Side-chain substitutions in a minibinder for a bacterial antitoxin

The target was a bacterial antitoxin, or possibly one domain of it: MRYSTQVKPISYLKANAAKVLLQLTEQREPLIITQNGEAKAVIQDVASYEETQETLALLKILALGNQEIEAGKVKPVNDVAARLRAKSAGR

The starting design was a 65-residue minibinder: SEPYISDSFLSASVDLAFDLLDRGRRSGDLAASEKSVRKVETHLLKVANSPPVAELFNEIIAKYQ

The site ran from E50 to R91 of the target. It began with a helix bearing acidic residues (E50, E54, E68) and hydrophobic ones (A57, L58, I61, L62), continued through a loop from K73 to P76, and ended with a helical stretch and tail where V77, V80 and L84 lay among the basic R83, R85 and R91. The binder met this surface with an N-terminal loop and three helices. All structures and binding changes described here were computed, and none was measured in the lab. Each step was compared with the working design, meaning the best variant up to that point.

The first step paired L10→F in the binder's first helix with E55→Q in its third, and predicted affinity stayed about level. Phenylalanine rested on the same target residues as leucine had, V80, A81 and L84, while the neutral glutamine gave up a salt bridge to the target's R85. The hydrophobic patch seemed to have room for a ring, but the pair brought no advantage and was not kept.

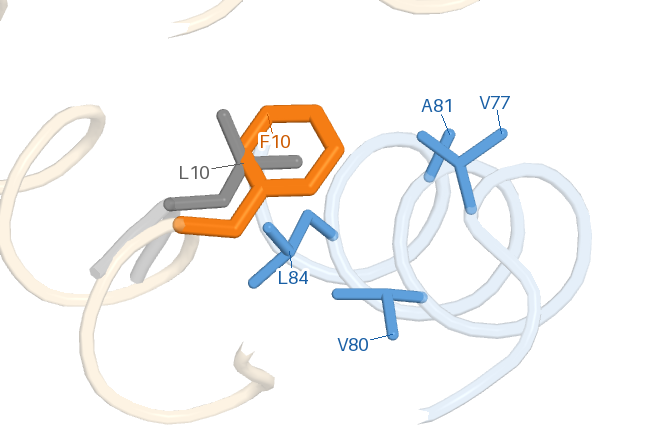
L10→F is shown beside target V77, V80, A81 and L84, with the old side chain in gray, the new one in orange and target residues in blue. These views use one predicted model apiece and draw its polar contacts as dashes; only those that persist from model to model count as bonds in the text.

S11→L and F18→W, both in the first helix, were predicted to destabilize the complex severely. S11 had sat against the target's L84, and F18 against its S88 and R91. The variant could not be placed reliably on the target, so its contacts were unknown. Both replacements were larger and may have crowded the interface, though neither could be blamed individually. Both were dropped.

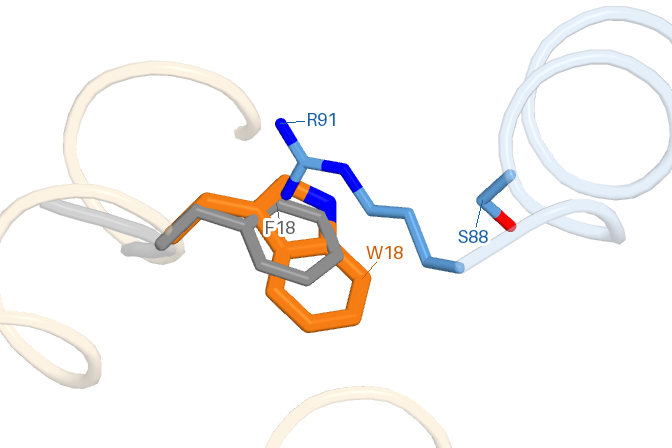
The binder's F18→W is shown with target S88 and R91.

With L16→I, also in the first helix, the design was predicted to bind worse. Leucine had nestled against the target's A57 and I61, and no dependable bound structure emerged with isoleucine. The two are the same size, but isoleucine branches next to the backbone, which may have suited this patch or the helix less well. Leucine stayed.

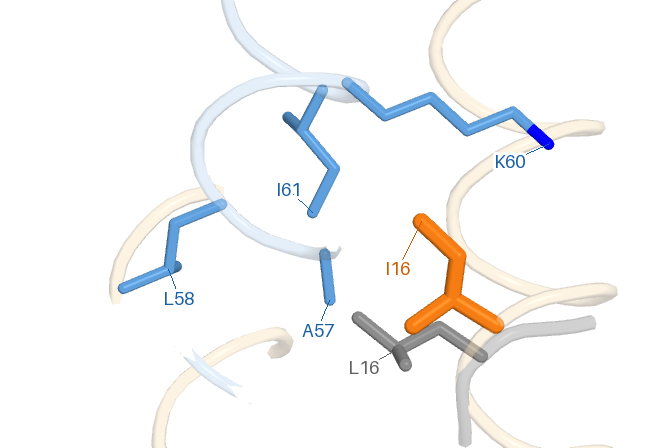
The binder's L16→I is shown with target A57, L58, K60 and I61.

E55→D, a shortening of the acid in the third helix, was neither favored nor disfavored by the calculation. Glutamate had formed a salt bridge with the target's R85, which aspartate hardly reached. Together with the earlier glutamine, this suggested that the bridge added little, perhaps because the binder's E59 also paired with R85. The working design was unchanged.

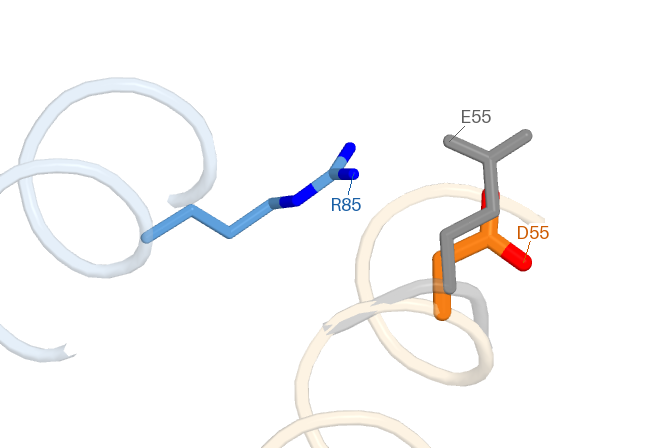
The binder's E55→D is shown with target R85.

The next step combined E2→D in the N-terminal loop with D22→E in the first helix, and was expected to leave affinity much as it was. E2 had touched the target's P76 while lying near the like charge of its D79, and D22 had formed a salt bridge with its R91. Neither replacement held a steady contact, but the binder's D15 took up a bridge to R91. A nearby acid may thus have covered the loss. The pair was not carried forward.

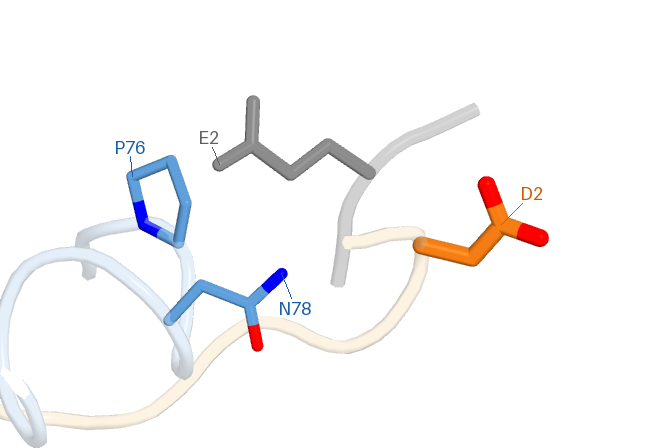
The binder's E2→D is shown with target P76 and N78.

Predicted affinity fell with R23→V in the first helix. Arginine had lain against the target's E50 and formed a salt bridge with it, whereas the valine variant had no trustworthy placement. A short, uncharged side chain cannot make that pairing, and valine is also a poorer helix former, so either effect could have contributed. Arginine was retained.

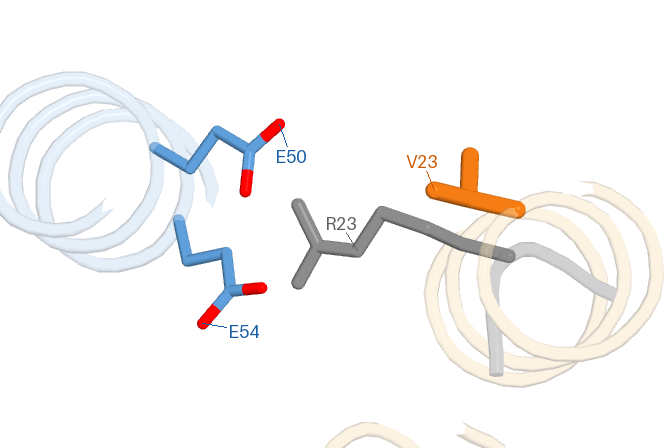
The binder's R23→V is shown with target E50 and E54.

I5→H and D7→W, where the binder's loop entered its first helix, were strongly disfavored by the calculation. I5 had made a backbone hydrogen bond with the target's K75 and leaned on its V77 and V80. D7 had touched target K75 and V80 and formed salt bridges with K75 and R83. The new binding arrangement was uncertain. A more polar residue on the valines and a bulky ring in place of the acid were both plausible causes, and the pair was discarded.

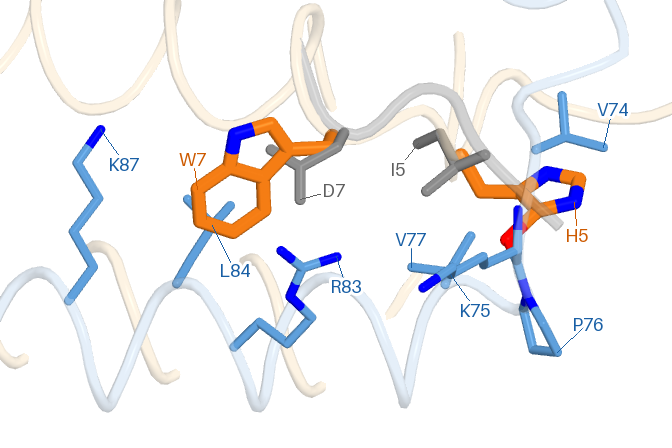
The binder's I5→H and D7→W are shown with target residues including K75, V77, R83 and L84.

S6→L, in the same loop, was expected to reduce affinity sharply. Serine had fitted against the target's E68 and hydrogen bonded to it, and with leucine the complex could not be modelled with confidence. Leucine has no hydroxyl and needs more room, so the position probably called for something small and polar. Serine remained.

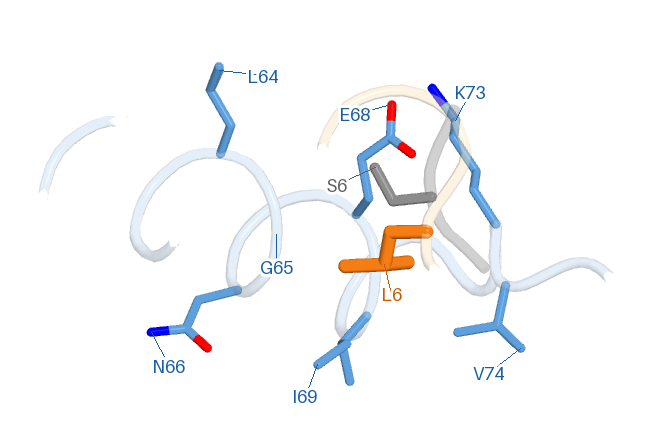
The binder's S6→L is shown with target residues including L64, G65, E68 and I69.

With S36→K in the second helix, the design was predicted to bind about as well as before. Serine's hydrogen bond to the target's E54 gave way to a salt bridge and side-chain packing with the same residue. Such a bridge can cost about as much in lost hydration and flexibility as it returns, which may have happened here. The starting sequence remained the working design.

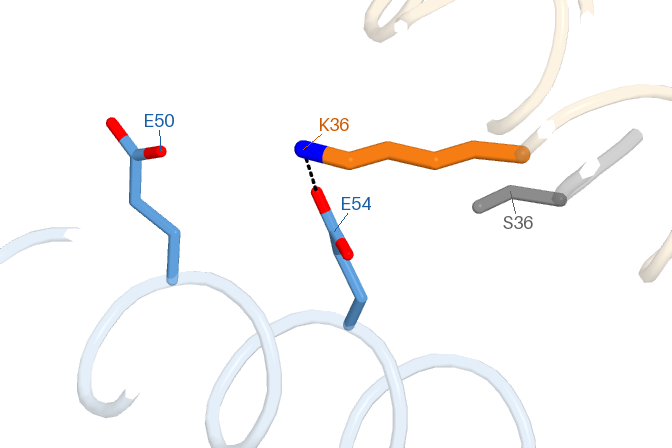
The binder's S36→K is shown with target E50 and E54.

L20→I in the first helix was predicted to stabilize the complex. Both side chains lay against the target's E54, so the contacts did not explain the gain. The same exchange had been disfavored at binder position 16, a reminder that a conservative substitution depends on its surroundings. I20 entered the working design.

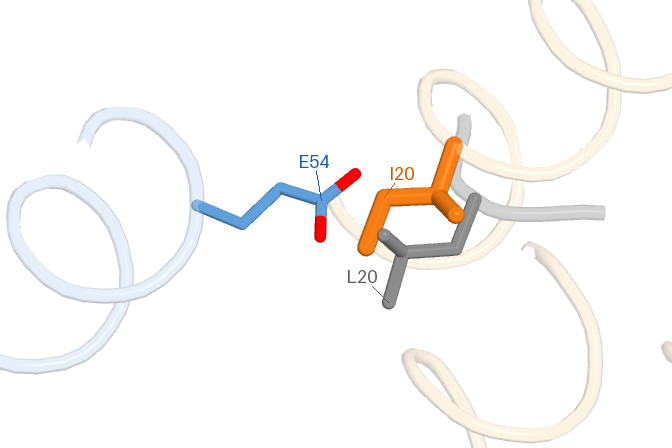
The binder's L20→I is shown with target E54.

D7→G and F18→N came next, both in the first helix, and predicted affinity fell steeply. Glycine removed the acid that had paired with the target's K75 and R83, and asparagine removed the ring that had rested on its S88 and R91. No reliable complex was obtained, and glycine may also have loosened the helix. Each position had now appeared in two heavily disfavored pairs, though neither had been changed alone. D7 and F18 stayed.

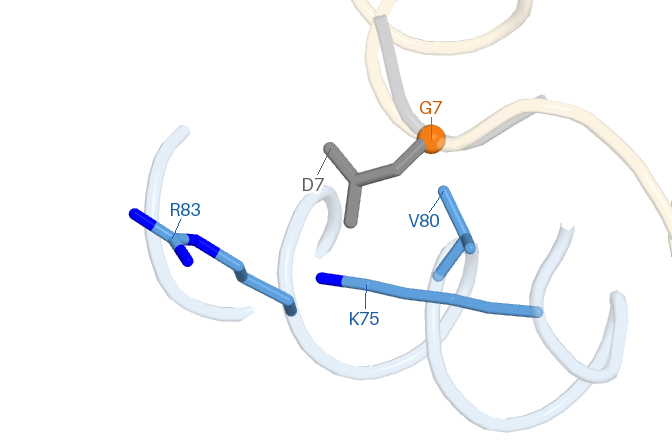
The binder's D7→G is shown with target K75, V80 and R83.

E2→I in the loop made little difference to predicted binding. Isoleucine touched the target's P76 just as glutamate had, suggesting that this contact did not need a charged residue. The substitution was not adopted.

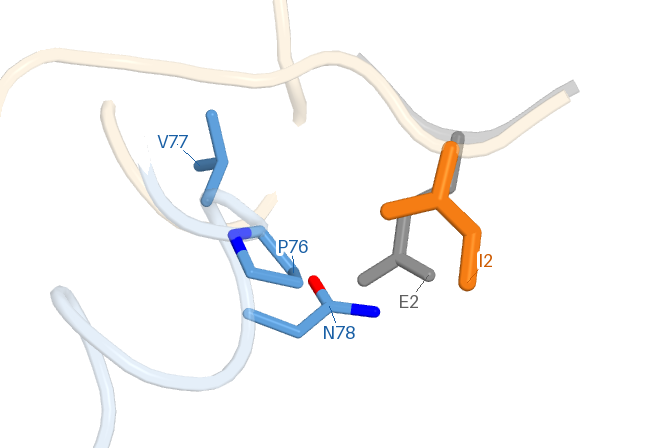
The binder's E2→I is shown with target P76, V77 and N78.

H43→E in the second helix and P52→T in the third were together expected to enhance affinity greatly. Histidine had contacted the target's L58, and glutamate lay against its L62 instead. Proline had only grazed target V77, N78, A81 and R85, whereas threonine settled on V77 and hydrogen bonded to N78. With both a methyl and a hydroxyl group, threonine seemed well matched to that mixed surface, but the gain could not be assigned to either substitution.

Contacts shifted elsewhere too. The binder's F9, V14 and V40 gained contact with the target's I69, L84 and L58, respectively, while its P3, I5 and L56 lost their packing against target V77, V80 and L84. Both substitutions joined I20 in the working design.

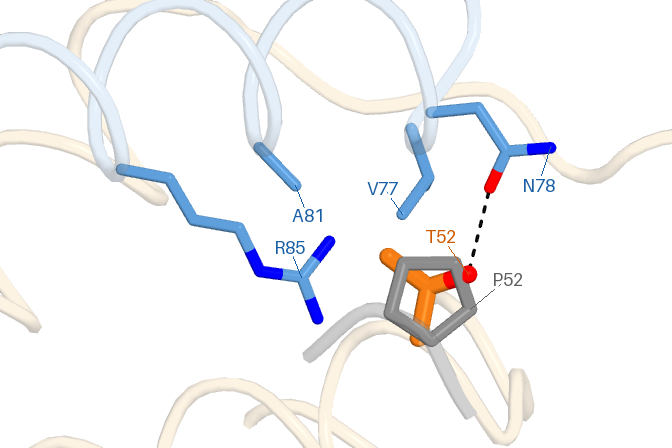
The binder's P52→T is shown with target V77, N78, A81 and R85.

F9→M in the first helix was favored by the calculation. Phenylalanine had covered the target's I61, L62, G65 and I69, while methionine lay along L62, G65 and N66. The binder's S6 now reached target G65 and I69, and its E43 reached target L58, although its E59 lost packing against target R85 while keeping the salt bridge. A slim, flexible chain may have let its neighbors sit closer than the rigid ring had. M9 was carried forward.

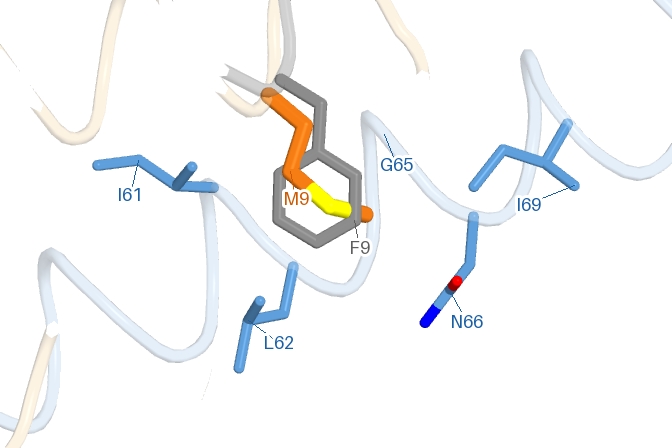
The binder's F9→M is shown with target I61, L62, G65, N66 and I69.

E2→N left the predicted stability of the complex essentially unchanged. By now this loop glutamate lay against the target's P76 and N78 and hydrogen bonded to both the backbone and side chain of N78, whereas asparagine only brushed those residues. As with aspartate and isoleucine, the identity of the side chain seemed to matter little, perhaps because the chain end was mobile. E2 was kept.

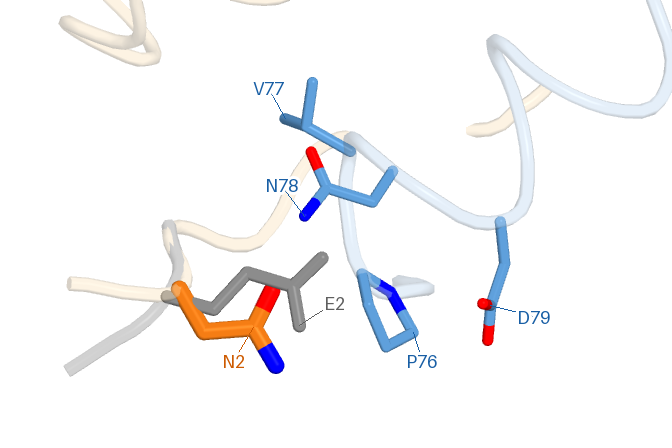
The binder's E2→N is shown with target P76, V77, N78 and D79.

L56→M in the third helix was about neutral in the calculation. Leucine had touched the target's A81, and methionine extended to its L84 as well, but the binder's V14 lost contact with L84. One contact had apparently been traded for another, and the working design kept leucine.

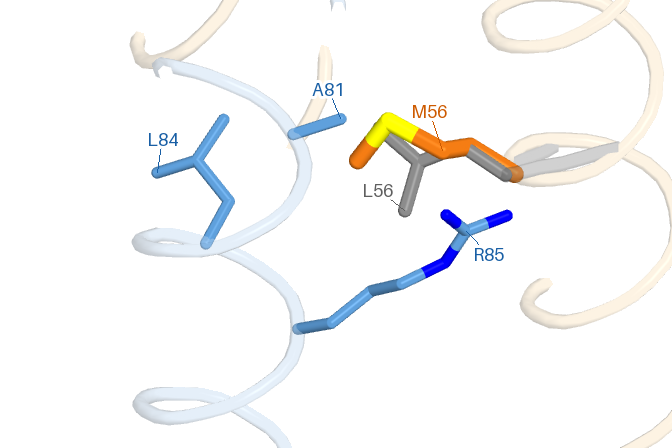
The binder's L56→M is shown with target A81, L84 and R85.

With P3→M and Y4→Q in the loop, predicted affinity held roughly steady. Methionine preserved proline's backbone hydrogen bond to the target's V77. Glutamine stayed against target V74 and P76 but lost tyrosine's contact with K75. This stretch probably relied more on backbone pairing than on particular side chains. Neither substitution was taken up.

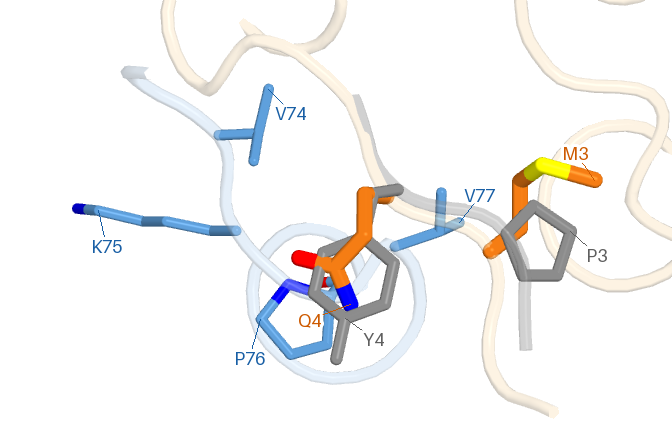
The binder's P3→M and Y4→Q are shown with target V74, K75, P76 and V77.

The best design overall carried F9→M, L20→I, H43→E and P52→T. Its interface was modelled with confidence, and it was predicted to bind far better than the start.

Its sequence was: SEPYISDSMLSASVDLAFDILDRGRRSGDLAASEKSVRKVETELLKVANSPTVAELFNEIIAKYQ

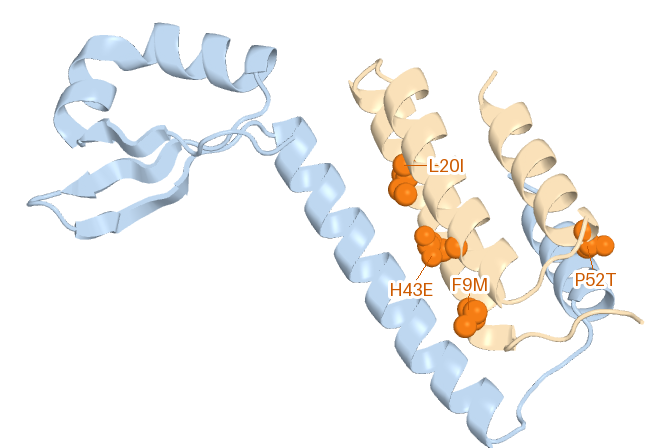
The whole final complex is shown with the target in pale blue, the binder in pale orange and the side chains that differ from the start as orange spheres.

Along the target's acidic and hydrophobic helix, the predictions favored a binder with a small hydrogen-bonding serine at position 6 facing E68, a flexible methionine at 9 over L62 and G65, and leucine at 16 against A57 and I61. They also favored isoleucine at 20 beside target E54 and arginine at 23 reaching target E50 and E54. The largest predicted gain came jointly from glutamate at 43, near target L58 and L62, and threonine at 52, against target V77 and N78. Toward the target's basic end, the calculations supported keeping a hydrophobic residue at binder position 5, an acid at 7, a small residue at 11 and phenylalanine at 18, although that evidence came only from paired substitutions.

The predictions argued against a bulky hydrophobic residue at binder position 6, branching near the backbone at 16 and a short neutral residue at 23. Positions 2, 3, 4, 10, 22, 36, 55 and 56 tolerated the substitutions tried, and making or breaking a salt bridge among them did little to predicted affinity.